User: What is the target?

Advisor: It is a PRC-barrel domain protein from Phyllobacteriaceae, and the sequence may be just one domain of it. The site combines helix, strand and loop residues, mostly from the C-terminal stretch, with a segment from nearer the N-terminus alongside.

User: The target sequence is: MLKLKHSAFLAAALASSTAFAQGAWTKLEDNVQVPAIGATVDQVEDLDVHNASGTKIGEVDDVLGTDASTPSALVVEFEQGGAYPKEEIVVPLDQFTWENNRLTLNVDAEGVSAMEIWND

The starting binder, a nanobody of 119 residues, is: QVQLQESGGGLVQAGGSLRLSCAASGSISSFLIVGWYRQAPGKLRELVAAITSNGYARYADSVKGRFTISRDNAKNTVYLQMNSLKAEDTAVYYCNAIDATSLSQTKYWGQGTQVTVSS

Where does it stand?

Advisor: Every structure and binding outcome here is a computational prediction, and none comes from an assay. The starting nanobody has no reliable placement on the target. Each mutant is compared with the baseline, the best design up to that point. Numbering runs sequentially along each chain and follows no antibody scheme.

User: What does G55F do in the binder's CDR2?

Advisor: With the complex unsettled, Gly55 has no contacts to assign. Predicted affinity stays about level, so the baseline stands. The new phenylalanine only grazes the target's Gln22, apparently too little to matter.

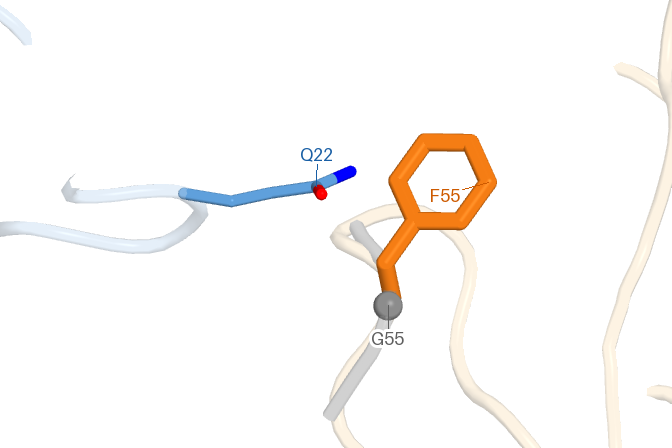
G55F beside the target's Gln22, with the old side chain in gray, the new one in orange and target residues in blue. Dashes in these pictures mark polar contacts in a single prediction; only those that persist from model to model count as bonds in the text.

User: And R58Q, in the same loop?

Advisor: Arg58 likewise has no known partners. Predicted affinity falls, and the replacement is dropped. The mutant is also placed unreliably, so contacts cannot explain the loss, though arginine's charge or reach may be useful.

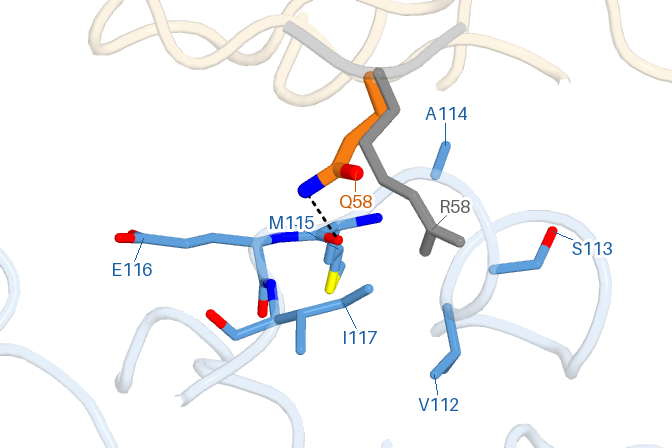
R58Q with the target stretch from Val112 to Ile117.

User: What about Y56R?

Advisor: Tyr56, also in CDR2, has no dependable contacts. Predicted affinity rises sharply, and this mutant becomes the baseline. The nanobody now takes a defined position, with Arg56 lying against the target's Gln22, Trp25 and Glu116. It hydrogen-bonds to the Gly23 backbone and forms a salt bridge with Glu116. A long, positive side chain probably suits this spot because it can tie the N-terminal loop to an acidic residue near the C-terminus.

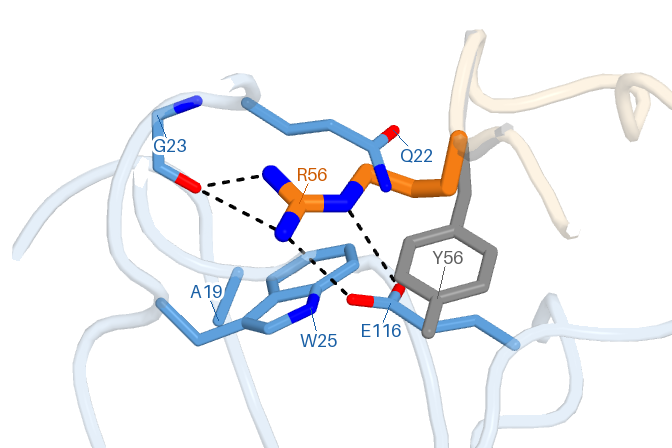
Y56R, with the old binder laid onto the new pose, among the target's Gln22, Gly23, Trp25 and Glu116.

User: How does A57T fare next door?

Advisor: Ala57 hydrogen-bonds through its backbone to the target's Gln22. Predicted affinity is essentially unchanged, and alanine stays. Threonine keeps that bond, as one might expect of a main-chain interaction, while the binder's Thr52 loses its packing against the target's Met115.

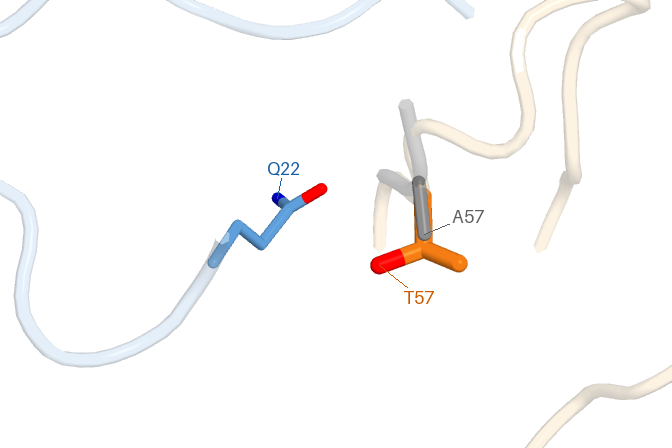
A57T next to the target's Gln22.

User: What happens with L32F in CDR1?

Advisor: Leu32 rests against the target's Gln95. The replacement leaves predicted affinity about where it was and is not kept. The ring spreads across the target's Pro92, Asp94, Gln95, Val107 and Met115, and the binder's Leu103 picks up the target's Thr104. Covering more of this partly polar patch seems to bring no net benefit.

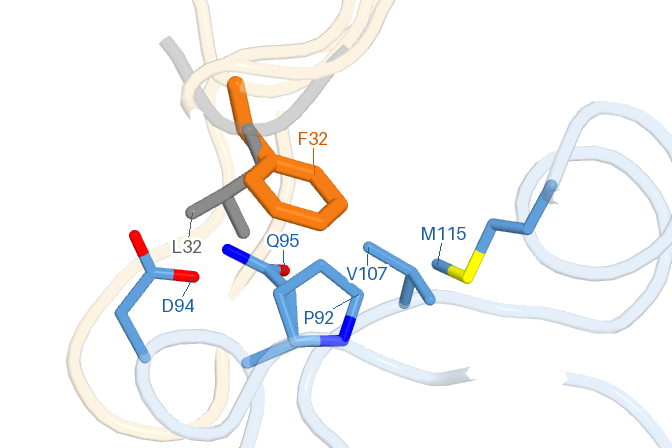
L32F with the target's Pro92, Asp94, Gln95, Val107 and Met115.

User: What of I33D+K107N?

Advisor: In CDR1, Ile33 packs against the target's Gly111, Ala114 and Met115. In CDR3, Lys107 forms salt bridges with the target's Asp108 and Glu110. Predicted affinity falls steeply, and the baseline is retained. The mutant has no trustworthy pose. Putting a charge on a nonpolar patch and removing the salt bridges could each hurt, but the pair cannot separate them.

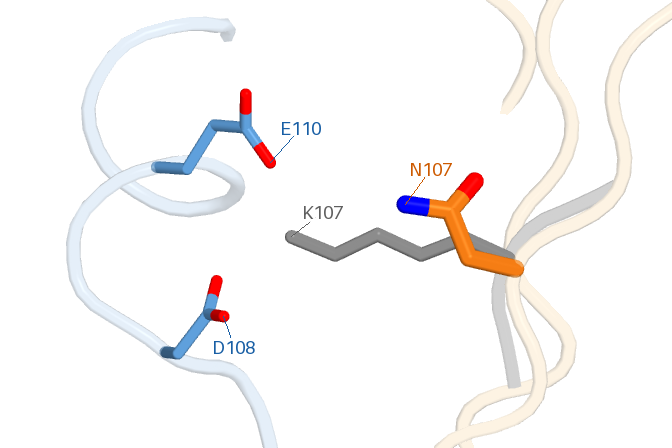
K107N laid onto the earlier pose, with the target's Asp108 and Glu110.

User: How about A100Y in CDR3?

Advisor: Ala100 just brushes the target's Val107. Predicted affinity holds steady, so the baseline does too. Tyrosine packs against the target's Val107 and Gly111 and hydrogen-bonds to Asp108 and the Gly111 backbone. Meanwhile, the binder's Gln105 loses its hydrogen bonds to Asp108, and Ile33 loses contact with Met115. The gains and losses appear to cancel.

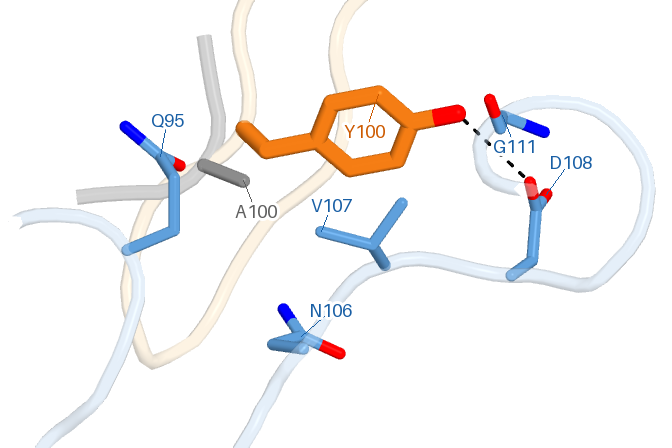
A100Y near the target's Val107, Asp108 and Gly111.

User: And I33F?

Advisor: This replaces the isoleucine lying on the target's Gly111, Ala114 and Met115. There is a large fall in predicted affinity, and Ile33 stays. No reliable pose remains. Phenylalanine is still hydrophobic, so shape is the likely problem: a broad ring may not fit where the branched chain does.

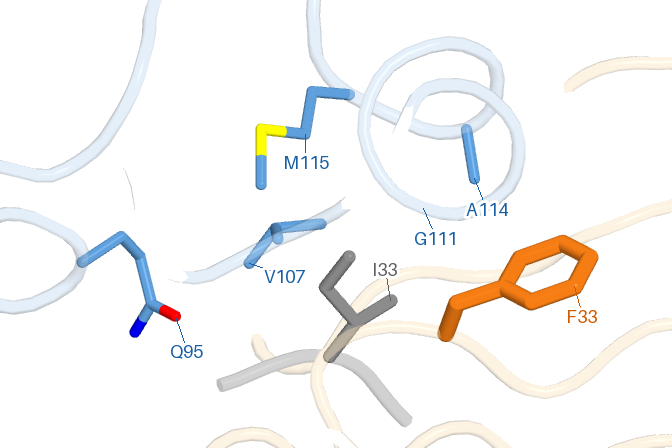
I33F with the target's Gly111, Ala114 and Met115.

User: What does R56T give?

Advisor: Arg56 holds the target's Gln22, Gly23, Trp25 and Glu116. Predicted affinity falls a long way, so arginine is kept. The mutant cannot be placed with confidence. Threonine is short and neutral, and presumably can neither span those residues nor replace the salt bridge.

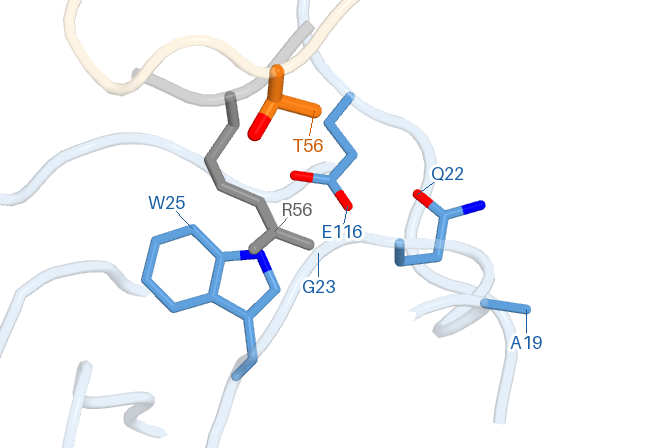
R56T with the target's Gln22, Gly23, Trp25 and Glu116.

User: What about R58V+I98M?

Advisor: In the baseline, Arg58 hydrogen-bonds to the backbone of the target's Ser113 and Met115 and lies along Ala114, Met115 and Ile117. Ile98, in CDR3, only skims the target's Gly111. Predicted affinity falls heavily, and neither replacement is carried forward. The pose becomes uncertain. Valine cannot make arginine's side-chain hydrogen bonds, and R58Q also did poorly, so position 58 is the likelier cause, though I98M may contribute.

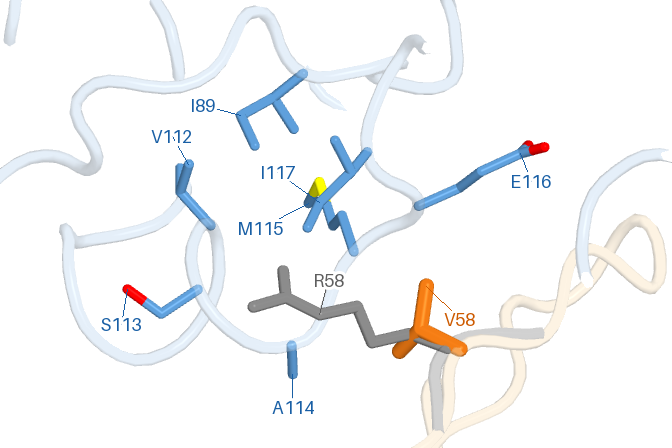
R58V laid onto the earlier pose, with target residues Ser113 to Ile117.

User: How does Q105H do in CDR3?

Advisor: Gln105 sits against the target's Val107 and Asp108, hydrogen-bonding to both the side chain and the backbone of Asp108. With histidine, predicted affinity falls sharply, and glutamine stays. There is no dependable pose to inspect, but a rigid ring may be unable to match the bonding geometry of the flexible amide.

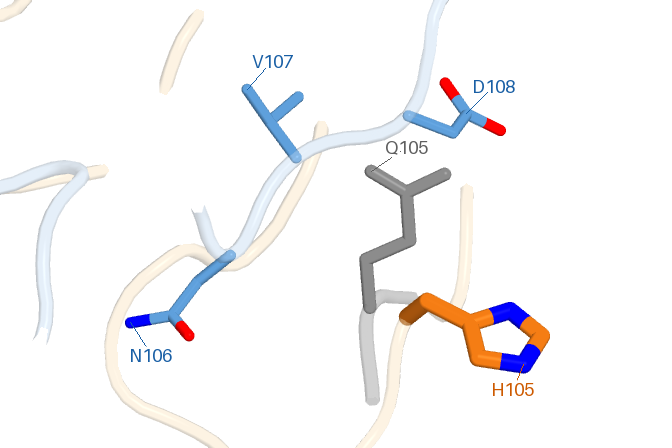
Q105H laid onto the earlier pose, with the target's Asn106, Val107 and Asp108.

User: And K107E?

Advisor: The binder's Lys107 pairs with the target's Asp108 and Glu110. Reversing its charge brings a steep fall in predicted affinity, and the mutant is set aside. Its placement is unreliable. Glutamate would face acidic neighbors, probably turning attraction into repulsion.

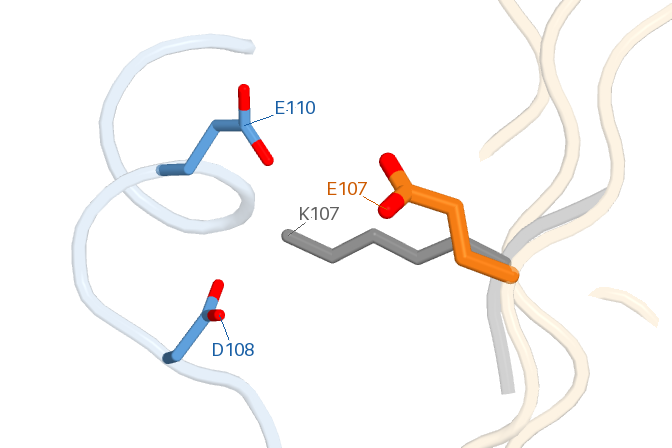
K107E laid onto the earlier pose, with the target's Asp108 and Glu110.

User: What happens with L32R+I33Q?

Advisor: Leu32 touches the target's Gln95, and Ile33 covers Gly111, Ala114 and Met115. Predicted affinity falls far below that of the baseline, which is kept. No clear pose emerges. Losing Ile33's nonpolar fit would agree with the other mutants at that position, but the arginine could also be responsible.

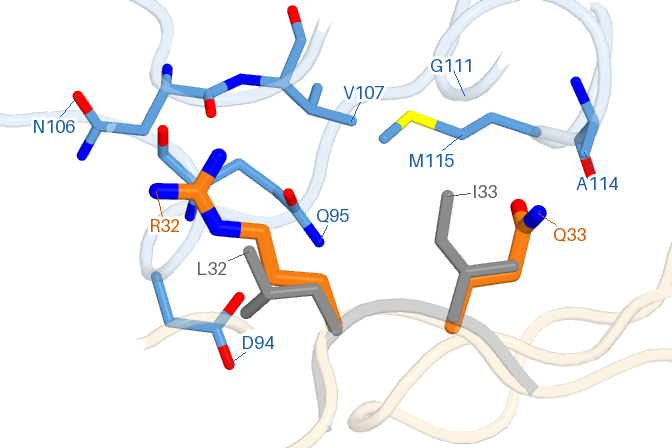
L32R+I33Q laid onto the earlier pose, with the target's Asp94, Gln95, Ala114 and Met115.

User: What about L32S?

Advisor: Here too the leucine against the target's Gln95 is replaced. Predicted affinity rises, making this the baseline, with Y56R and L32S together. Ser32 hydrogen-bonds to Gln95, and the binder's Ser53 now does so as well, although Ile33 loses its contact with Gly111. Since leucine and phenylalanine fare alike, the gain probably comes from giving that amide small polar partners.

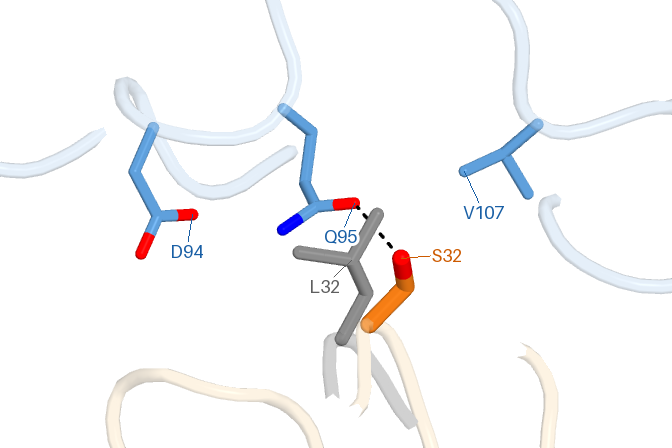
L32S with the target's Asp94, Gln95 and Val107.

User: How does A100L fare?

Advisor: In this baseline, Ala100 packs against the target's Asn106 and Val107. Predicted affinity falls markedly, so alanine remains. The mutant has no settled pose. Size alone is a poor explanation, because tyrosine was tolerated in the previous baseline. Leucine's branching may fit badly, or it may lack tyrosine's compensating hydrogen bonds.

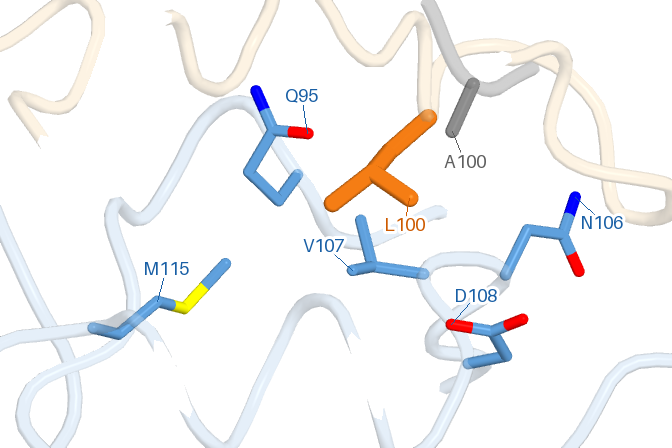
A100L laid onto the earlier pose, with the target's Asn106, Val107 and Asp108.

User: And S104H in CDR3?

Advisor: Ser104 makes only glancing contact with the target's Asn106. Predicted affinity hardly moves, and serine is retained. Histidine finds no lasting partner. Elsewhere, the binder's Ala100 gains a backbone hydrogen bond to the target's Asn106 and Leu103 meets Thr97, but the binder's Ser53 loses its bond to Gln95. These and other shifts seem to balance out.

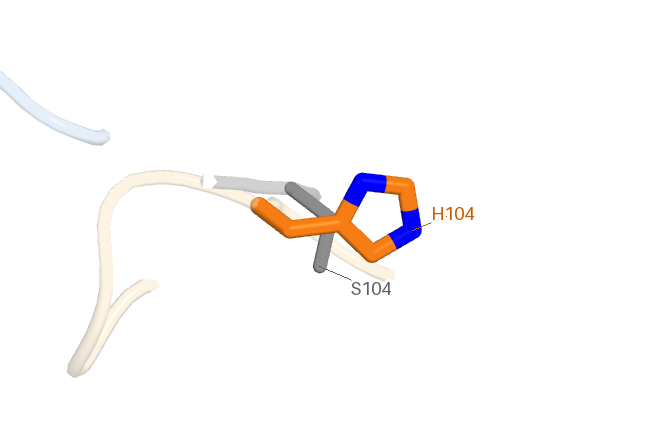
A close-up of S104H, with no target residue near enough to draw.

User: What does L103I do beside it?

Advisor: Leu103 is only just in touch with the target's Asn106. Predicted affinity is much the same, leaving the baseline in place. Isoleucine packs against the target's Ala52, Thr97 and Thr104, and the binder's Ala100 again bonds to Asn106. However, the binder's Thr52 comes off Met115 and Ser53 loses its bond to Gln95, so what CDR3 gains may be paid for in CDR2.

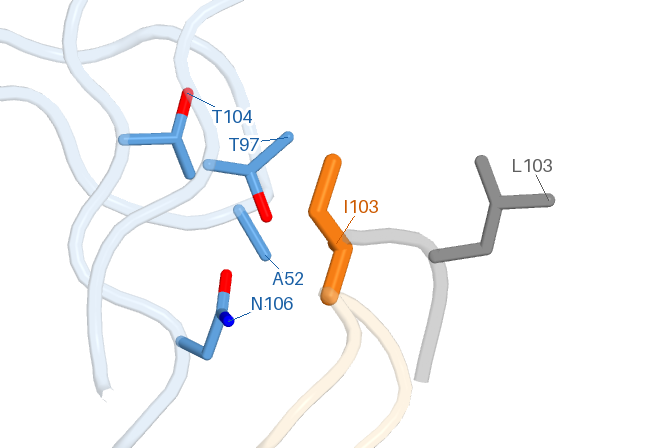
L103I with the target's Ala52, Thr97, Thr104 and Asn106.

User: What about S32I+R56Y?

Advisor: Ser32 hydrogen-bonds to the target's Gln95, while Arg56 engages Gln22, Gly23, Trp25 and Glu116. A large fall in predicted affinity follows, and both replacements are discarded. The pose is no longer reliable. Restoring the starting tyrosine probably explains much of this, given the single replacements at position 56, though isoleucine also gives up the serine's hydrogen bond.

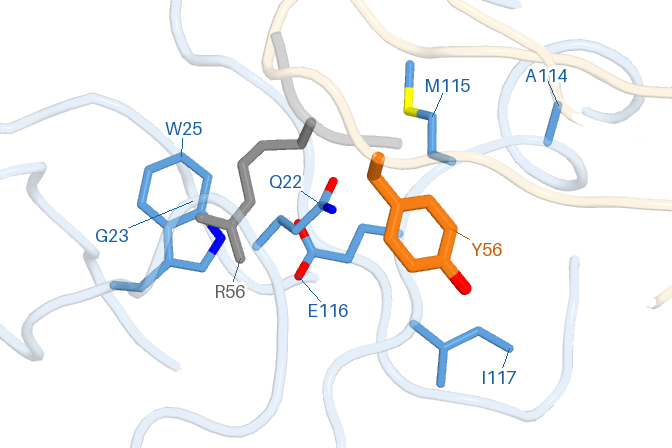
R56Y with the target's Gln22, Gly23, Trp25 and Glu116.

User: And G55F+D99Y?

Advisor: Neither Gly55 in CDR2 nor Asp99 in CDR3 has a persistent contact with the target. Predicted affinity rises, and the pair joins the baseline. Phe55 only brushes the target's Gln22, Tyr99 has no stable partner, and the binder's Ala50 gains packing against the target's Ala114. These contacts do little to explain the rise. Altered loop shape or one less negative charge near an acidic target might help. G55F alone was neutral, but that was in the starting design, so neither replacement can take the credit.

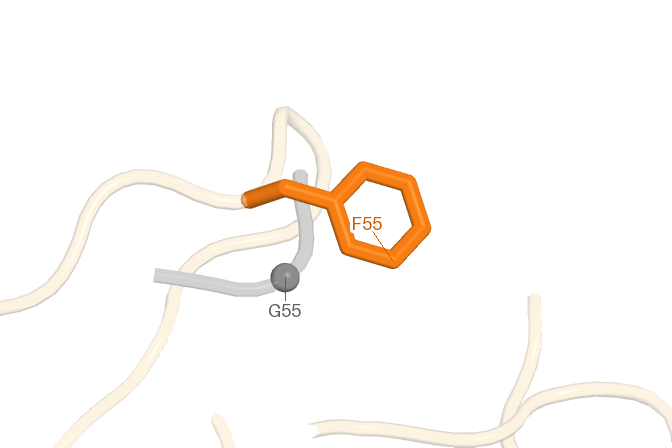
A close-up of G55F, with no target residue near enough to draw.

User: Which design is best overall?

Advisor: It carries L32S+G55F+Y56R+D99Y. Its predicted affinity is far above that of the start, and its interface is modelled with confidence.

Its sequence is: QVQLQESGGGLVQAGGSLRLSCAASGSISSFSIVGWYRQAPGKLRELVAAITSNFRARYADSVKGRFTISRDNAKNTVYLQMNSLKAEDTAVYYCNAIYATSLSQTKYWGQGTQVTVSS

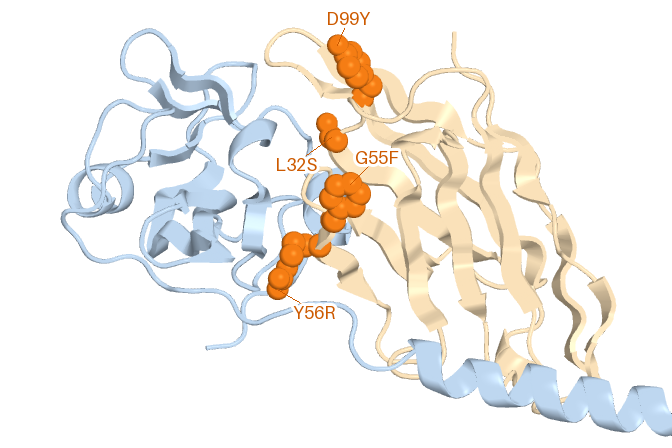
The whole final complex, with the target in pale blue, the binder in pale orange and the side chains that differ from the start as orange spheres.

User: What does this target want from a binder?

Advisor: The predictions favor long, positive side chains at three binder positions. Arg56 links the target's Gln22, Gly23 and Trp25 to Glu116, Arg58 bonds to the backbone of Ser113 and Met115, and Lys107 pairs with Asp108 and Glu110.

They also favor a compact nonpolar side chain, Ile33, on the target's Ala114 and Met115, supported by the binder's Leu47, Ala50 and Thr52. The target's Asp94 and Gln95 suit small hydrogen-bonding partners, supplied by the binder's Ser32 and Ser53, and its Asp108 suits the amide of Gln105.

The changes to avoid are removing or reversing those positive charges, or putting a ring at binder position 33, histidine at 105 or leucine at 100. Polar residues at 33 are suspect too, though they appear only in paired replacements. Positions 57, 103 and 104 tolerate the replacements tried, but extra contacts bring little predicted benefit when they displace existing hydrogen bonds.